The target is a DUF5082 domain-containing protein from Agromyces.

Target sequence: MPPAPTFAPAPADQLAPELLGLDQRIEAVRATAAQTRALLDELPALQHSLPLVGCASWRSAAAEHYEARLEELVSRVGLARSALEQAELELNATLIRLERERDEALAQLVAAPGSGSGPGPGPAPGALGGPTAWGWR

Starting minibinder sequence: MRARRRLVRRVFRLIAPFRDMPRASEENEGGDDDVELNGRIIEAIELLLDVVELAEDVLEEAERLRERDR

This is the structural model for those sequences.
């Protein structure tokens, strides 16, 4: 049986590239969020690799300069951590937005071509009319 | 030298997966959230690369201080 696109473009054919693009975007953002979390999880070990225990017992101007540079290293790791934490928050917010867009596109797909062929919602005695999104609502 | 090599290796291992990911800013030139997100990750990577450079300087200073104390 031939597919419906030979007579007219099916709404699935028009929506499929949009849904594929949203899925690819969602996957990319999820992967970035996972790698951001993995990097955040590795930062304590990175900080242990820093030469943070150096000349703290020394009493000289060189020891003061050395300690100032150690503080700069700690500060840079902290800034990187803060940037990654903010990025993770923003990635999660982006995922919520993209998944909402995908849900809306799927709802349009369900409502478009198949919704006009079956006028006759069954009675739903246990369900209020709100949970079912079919028919003339 | 051993500490420097471990730090460099760790930082490059930590940032390597980001090099392979699609650049969201290229895909969303008009997307504000995606552009800011890539910028923050890039900033963090640059900060971590700065840590490697600063740690190399710190290790050189520590070596000079040890030679003065000998």

All structures and binding outcomes described here are computed predictions, not measurements.

Step 1 mutates the binder's alanine 3 to leucine. The predicted interface is likely worse than that of the reference, meaning the best design so far, here the starting one. Ala3, in helix 1, has no stable contact with the target, and the leucine variant cannot be placed on the target with confidence. The contacts do not explain the loss, and the mutation is dropped.

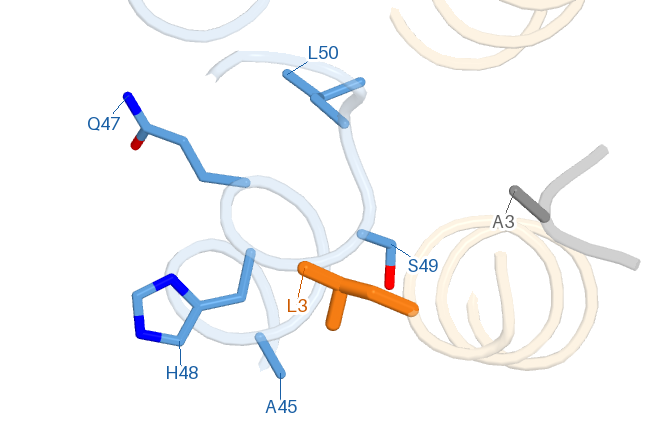
Alanine 3 to leucine, laid onto the earlier pose near target Ala45, His48 and Ser49, with the old side chain gray, the new one orange and target residues blue. Throughout, dashed lines are the polar contacts of just the one model drawn; the text counts only contacts that most of the models share.

Step 2, arginine 40 to glutamine, is predicted to be unfavorable. In binder helix 2, Arg40 lies against target Gln86, Ala87 and Glu90 and forms a salt bridge with that glutamate. Glutamine is polar but uncharged, and the variant has no reliable pose. The arginine may help position this particular design, which remains the reference.

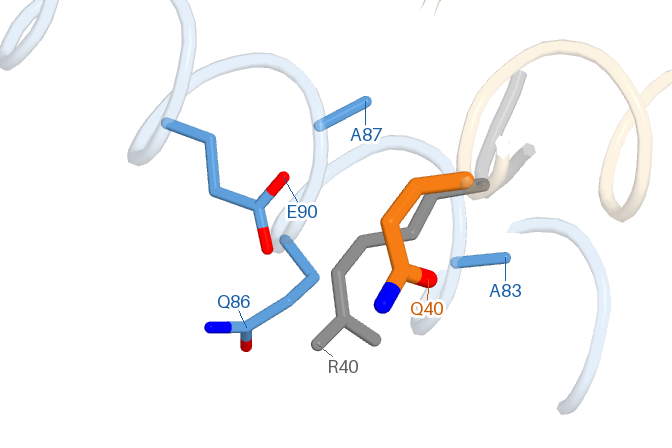
Arginine 40 to glutamine, beside target Gln86, Ala87 and Glu90.

In step 3, incorporating leucine 14 to isoleucine, arginine 40 to leucine and alanine 62 to leucine is expected to reduce affinity. In the reference, Leu14 meets target Leu39 and Glu42, Arg40 pairs with target Glu90, and Ala62 rests on target Tyr66. Branching, charge and bulk all change at once, and the resulting pose is uncertain, so no single mutation can be blamed. All three are dropped.

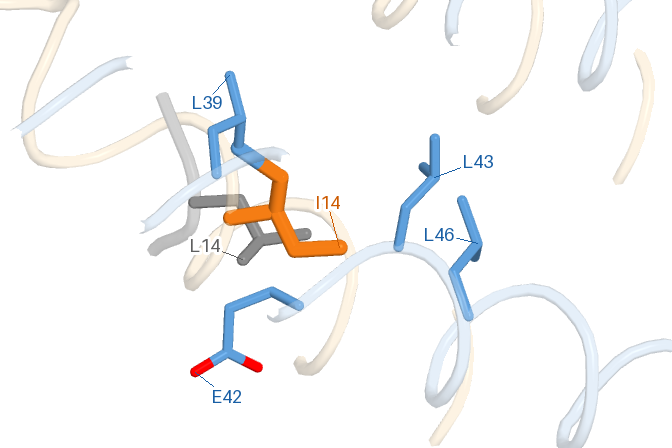
Leucine 14 to isoleucine, beside target Leu39, Glu42, Leu43 and Leu46.

Step 4 combines isoleucine 41 to valine with glutamate 61 to methionine, and the modelled interface is likely on a par with the reference. Ile41 only grazes the target, whereas Val41 sits against target Leu91. Met61 gives up a salt bridge to target Arg69 and instead lies along His65, Tyr66 and Arg69. Meanwhile, binder Arg10 and Val11 lose target Leu46. Gains and losses may cancel, and neither mutation is kept.

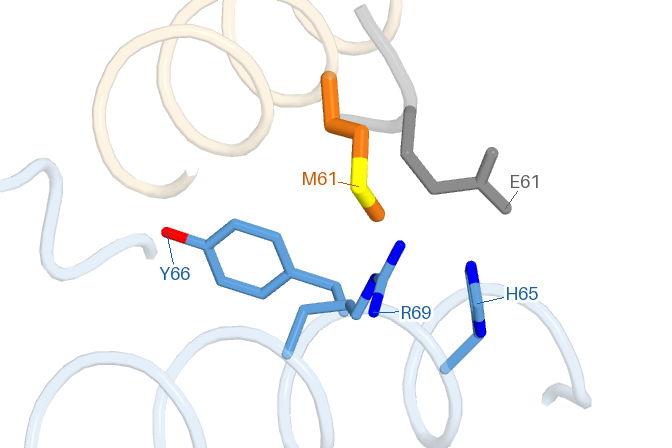
Glutamate 61 to methionine, beside target His65, Tyr66 and Arg69.

Step 5, glutamate 61 to methionine with leucine 65 to arginine, is predicted to be favorable. Near the end of helix 2, the flexible Met61 again covers target His65, Tyr66 and Arg69. Leu65 touches target Trp58 and Ala62; its replacement keeps the tryptophan contact and donates a hydrogen bond to the backbone of target Ser57. Binder Val51 and Val58 also gain target Leu73 and Leu70, respectively. Broader packing plus a polar anchor plausibly explains the gain, though neither mutation is tested alone. This design becomes the reference.

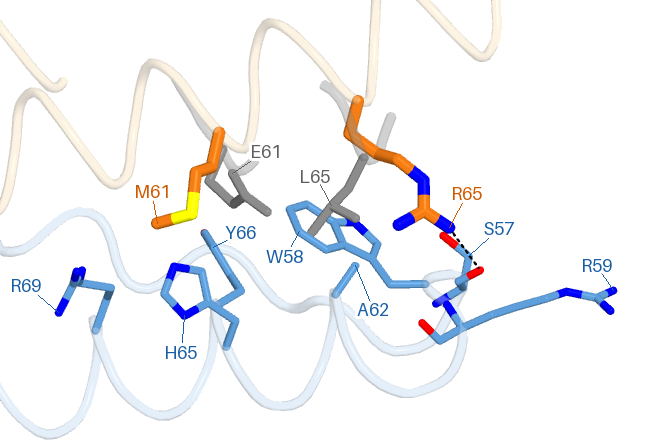
Leucine 65 to arginine and glutamate 61 to methionine, beside target Ser57, Trp58, His65, Tyr66 and Arg69.

In step 6, incorporating arginine 13 to tyrosine and leucine 47 to glutamate is expected to reduce affinity sharply. Binder Arg13 has no lasting contact, but Leu47, midway along helix 2, lies on target Leu79 and Ala80. The variant yields no dependable pose. Forcing a charge against that nonpolar patch is the likelier cause, although the tyrosine cannot be cleared. Both mutations are discarded.

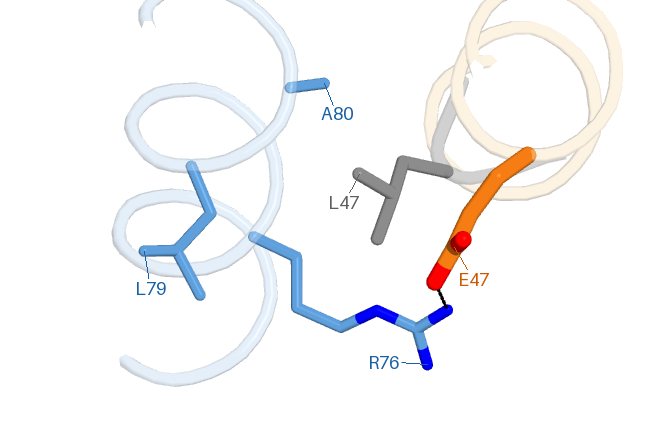
Leucine 47 to glutamate, beside target Arg76, Leu79 and Ala80.

Step 7 mutates leucine 54 to methionine, and the predicted interface is likely worse than that of the reference. Both side chains reach target Glu72, Leu73 and Arg76, so the differences lie elsewhere. Binder Leu37 gains target Thr94, but binder Met21, Ala44 and Val58 lose target Thr32, Ala80 and Leu70, respectively. The swap may disturb how the helices seat, and Leu54 stays.

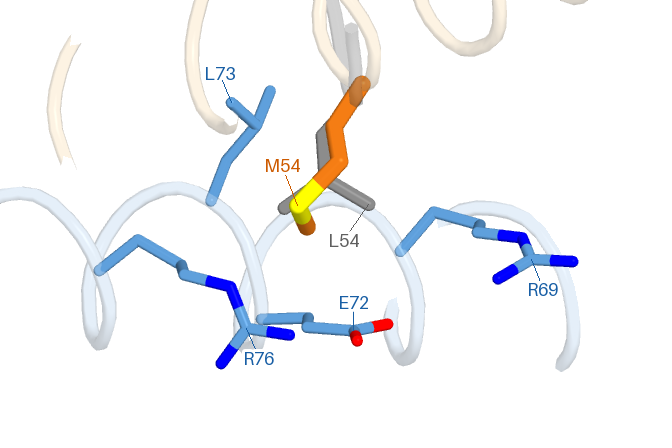
Leucine 54 to methionine, beside target Glu72, Leu73 and Arg76.

Step 8, glutamate 43 to arginine with alanine 62 to valine, is predicted to be strongly unfavorable. Binder Glu43 touches target Ala83, while binder Ala62 only brushes target Trp58 and Tyr66. One mutation reverses a charge, and the other puts a beta-branched residue, less suited to helices, into helix 2. Either could contribute, but there is no trustworthy pose to explain the loss. The reference stands.

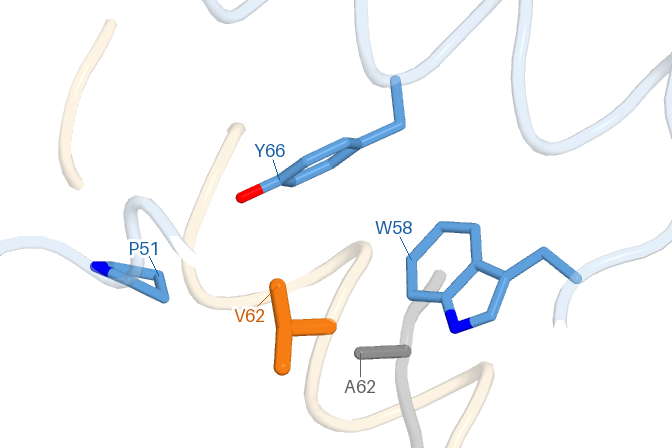
Alanine 62 to valine, beside target Pro51, Trp58 and Tyr66.

In step 9, incorporating proline 17 to alanine is expected to boost affinity greatly. Pro17, in helix 1, leans on target Gln35. With alanine the pose shifts: the residue settles against target Ala31 and Thr32, and its backbone forms a hydrogen bond to Thr32. Binder Arg6 gains a salt bridge to target Glu42, and binder Arg10 trades target Leu46 for Ala38, while a few other contacts lapse. Proline lacks an amide hydrogen and constrains the backbone, so replacing it probably lets helix 1 fit the target better. This single mutation is carried forward.

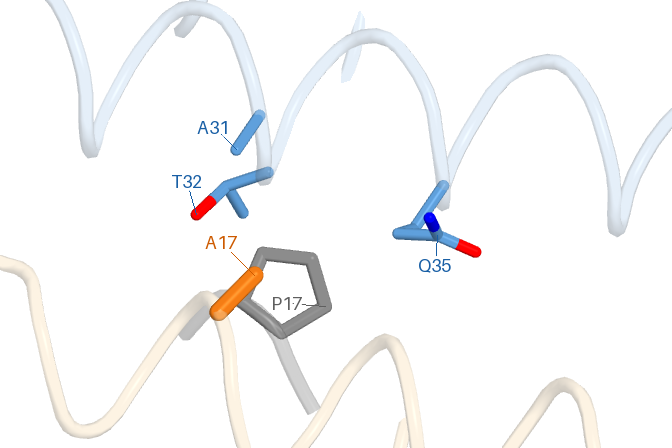
Proline 17 to alanine, with the old binder laid onto the new pose beside target Ala31, Thr32 and Gln35.

Step 10 mutates aspartate 34 to glutamate, arginine 40 to leucine and alanine 62 to glutamate. The computed interface is likely equal to that of the reference. Asp34 bridges target Arg25 and Arg97, whereas Glu34 holds only Arg25. Leu40 keeps contact with target Gln86 and Glu90 without a salt bridge, and Glu62 reaches target Pro51 and hydrogen bonds to Tyr66. The new contacts may offset the lost charge pairs, and Arg40 appears replaceable in this setting. None of the three is kept.

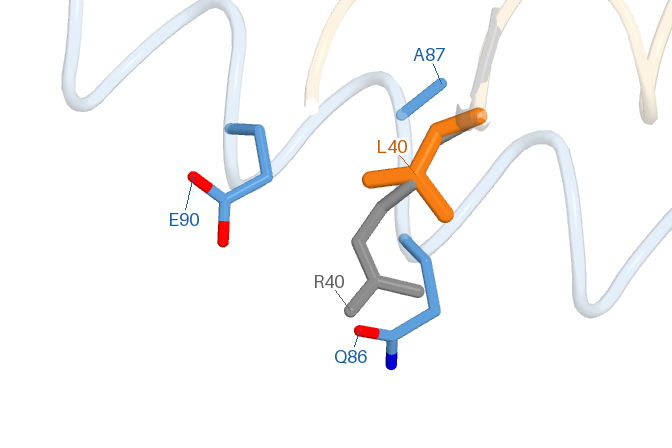
Arginine 40 to leucine, beside target Gln86, Ala87 and Glu90.

Step 11, combining proline 22 to alanine, serine 25 to glutamine and aspartate 57 to glutamate, is predicted to be favorable. Ala22 gives up the proline's contact with target Arg25, and Gln25 only skims that arginine. However, binder Ala24 and Asn28 now lie against it, and Asn28 also reaches target Gly21. Glu57 preserves the salt bridge to target Arg69. The gain may come from a resettled end of helix 1, but the contributions cannot be separated. All three enter the reference.

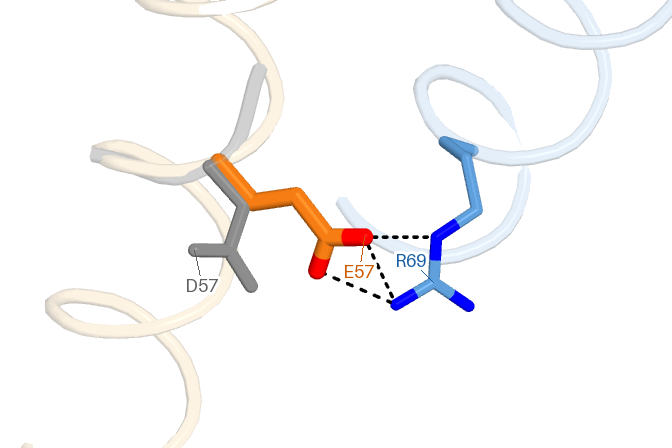
Aspartate 57 to glutamate, beside target Arg69.

In step 12, incorporating arginine 13 to leucine and leucine 37 to valine is not expected to alter affinity. Binder position 13 now touches target Gln35 with either side chain. The shorter Val37 retains target Glu90 and Leu91 but loses Thr94, and binder Arg40 loses its salt bridge. These contacts seem dispensable, or offset by small gains elsewhere. The reference is unchanged.

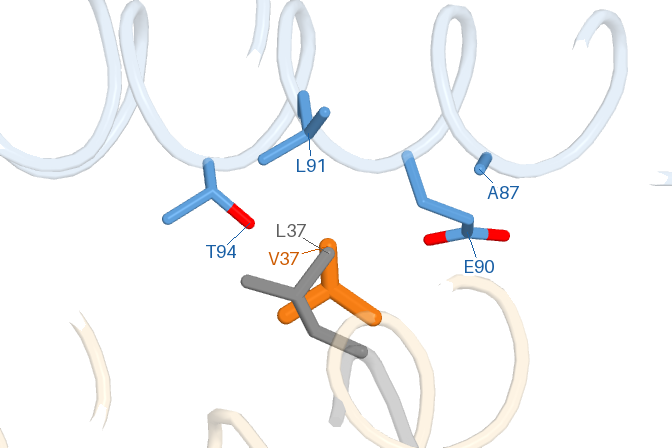
Leucine 37 to valine, beside target Glu90, Leu91 and Thr94.

Step 13 mutates methionine 21 to asparagine, isoleucine 41 to leucine and glutamate 57 to tryptophan. The predicted interface likely matches that of the reference. Met21 spans target Ala28, Val29, Thr32 and Leu91, of which Asn21 keeps only Ala28. Leu41, however, spreads across target Thr32, Ala87 and Leu91, and Trp57 exchanges a salt bridge for contact with target His65, Tyr66 and Arg69. Added packing may make up for the missing methionine. The set is not adopted.

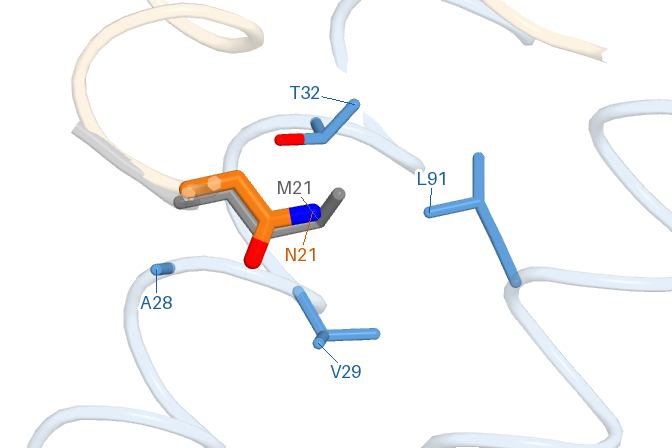
Methionine 21 to asparagine, beside target Ala28, Val29, Thr32 and Leu91.

Step 14, leucine 37 to asparagine with isoleucine 41 to proline, is predicted to be highly unfavorable. Asn37 loses the leucine's hold on target Glu90, Leu91 and Thr94, and Pro41 touches target Ala87 in place of Leu91. Binder Asp33 and Asp34 also lose salt bridges to target Arg97 and Arg25, respectively. Removing a nonpolar contact while placing proline within a helix probably unseats the start of helix 2. Both mutations are rejected.

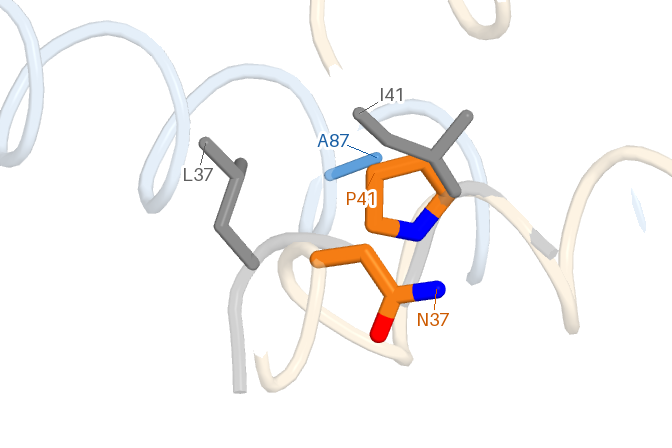
Leucine 37 to asparagine and isoleucine 41 to proline, with the old binder laid onto the new pose beside target Ala87.

In step 15, incorporating arginine 13 to asparagine is expected to leave affinity about the same. Both residues touch target Gln35, as leucine does, which suggests that this contact needs neither a charge nor a long side chain. The reference keeps Arg13.

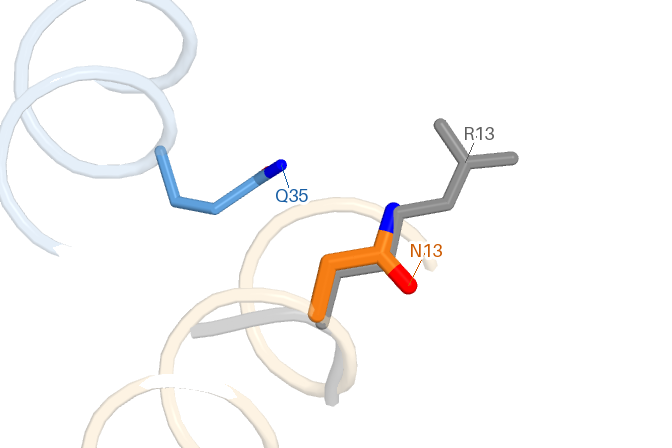
Arginine 13 to asparagine, beside target Gln35.

Step 16 mutates arginine 13 to leucine, leucine 54 to aspartate and arginine 65 to leucine. The modelled interface is likely equivalent to that of the reference. Leu13 stays on target Gln35. Asp54 loses target Glu72 but keeps Leu73 and forms salt bridges with Arg69 and Arg76, which may repay the cost of bringing a charge into the interface. Where Arg65 touches only target Trp58, Leu65 adds target Ala62 and Tyr66. With no net gain, the reference stands.

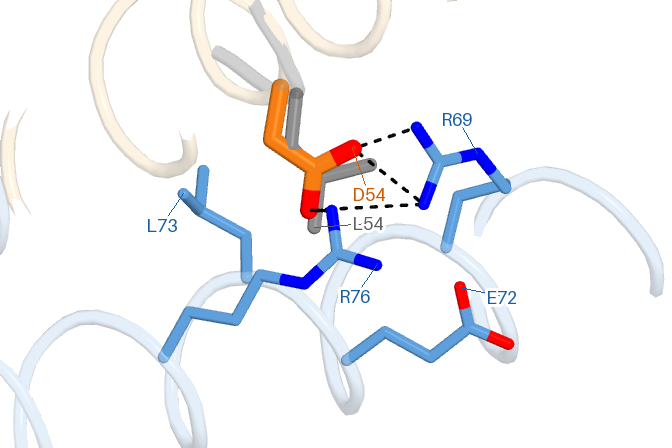
Leucine 54 to aspartate, beside target Arg69, Glu72, Leu73 and Arg76.

Step 17, glutamate 36 to aspartate, is predicted to have no appreciable effect. Binder Glu36 sits near the like charge of target Glu90, and the shorter aspartate withdraws without finding another partner. Any repulsion there is probably weak, and Glu36 remains.

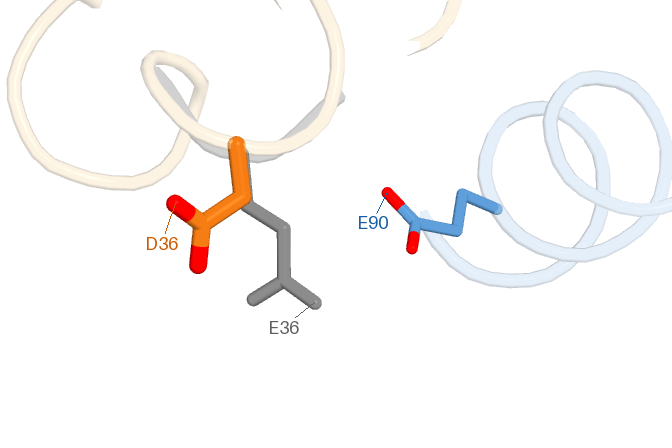
Glutamate 36 to aspartate, beside target Glu90.

In step 18, incorporating alanine 62 to aspartate is not expected to change affinity. Either binder residue rests against target Pro51. The carboxylate seems to be tolerated but gains no polar partner, and the alanine is retained.

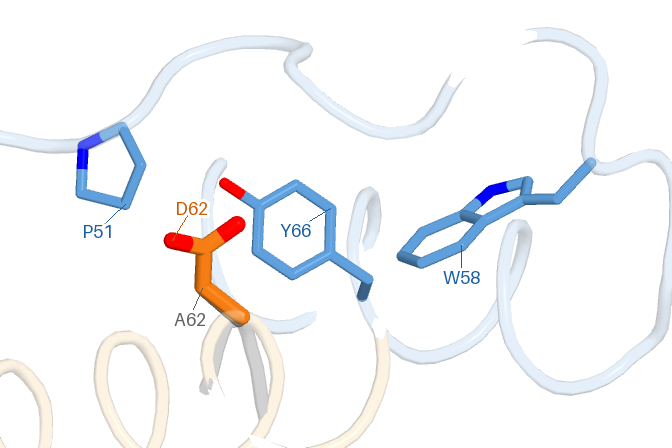
Alanine 62 to aspartate, beside target Pro51, Trp58 and Tyr66.

The best design overall is the reference established in step 11. It carries proline 17 to alanine, proline 22 to alanine, serine 25 to glutamine, aspartate 57 to glutamate, glutamate 61 to methionine and leucine 65 to arginine. It is predicted to bind far better than the starting design, and its interface is modelled with confidence.

Final minibinder sequence: MRARRRLVRRVFRLIAAFRDMARAQEENEGGDDDVELNGRIIEAIELLLDVVELAEEVLEMAERRRERDR

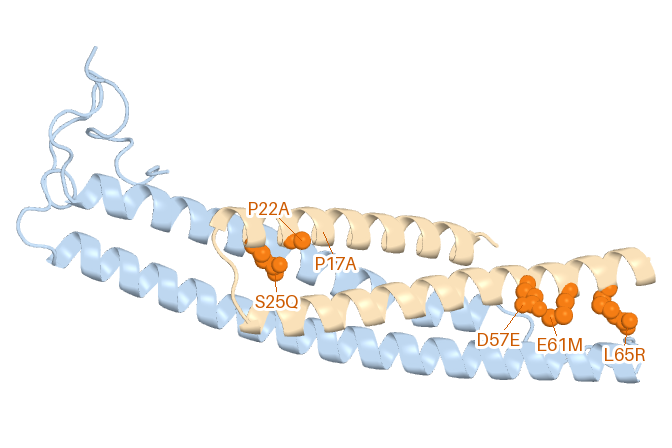
The whole final complex, with the target pale blue, the binder pale orange and side chains that differ from the start as orange spheres.

Against this target, the predictions favor two helices presenting a long, mostly nonpolar face. On binder helix 1, the clearest preference is alanine over proline at position 17, close against target Ala31 and Thr32, with binder Leu14 and Met21 packing on either side. On helix 2, Leu37 and Ile41 cover target Leu91, while binder Ala44, Leu47, Leu48, Val51, Leu54 and Val58 follow the target surface from Leu84 to Tyr66. Binder Met61 and Arg65 are favored as a pair, laying long side chains against target Tyr66 and Trp58, and binder Ala22, Gln25 and Glu57 are likewise supported only as a group.

Around that face, the favored design matches charges: acidic residues at binder positions 33, 34, 50 and 57 meet target arginines, and binder Arg6 and Arg40 meet target glutamates. Some of these pairs can be traded for packing, and binder positions 13, 36 and 62 accept certain substitutions without predicted benefit.

The predictions argue against methionine at binder position 54 and, at least in the starting design, leucine at 3 or glutamine at 40. The largest predicted losses come from paired mutations: tyrosine 13 with glutamate 47, arginine 43 with valine 62, and asparagine 37 with proline 41. Together they suggest avoiding unpartnered charges on the nonpolar face and residues that weaken helix 2.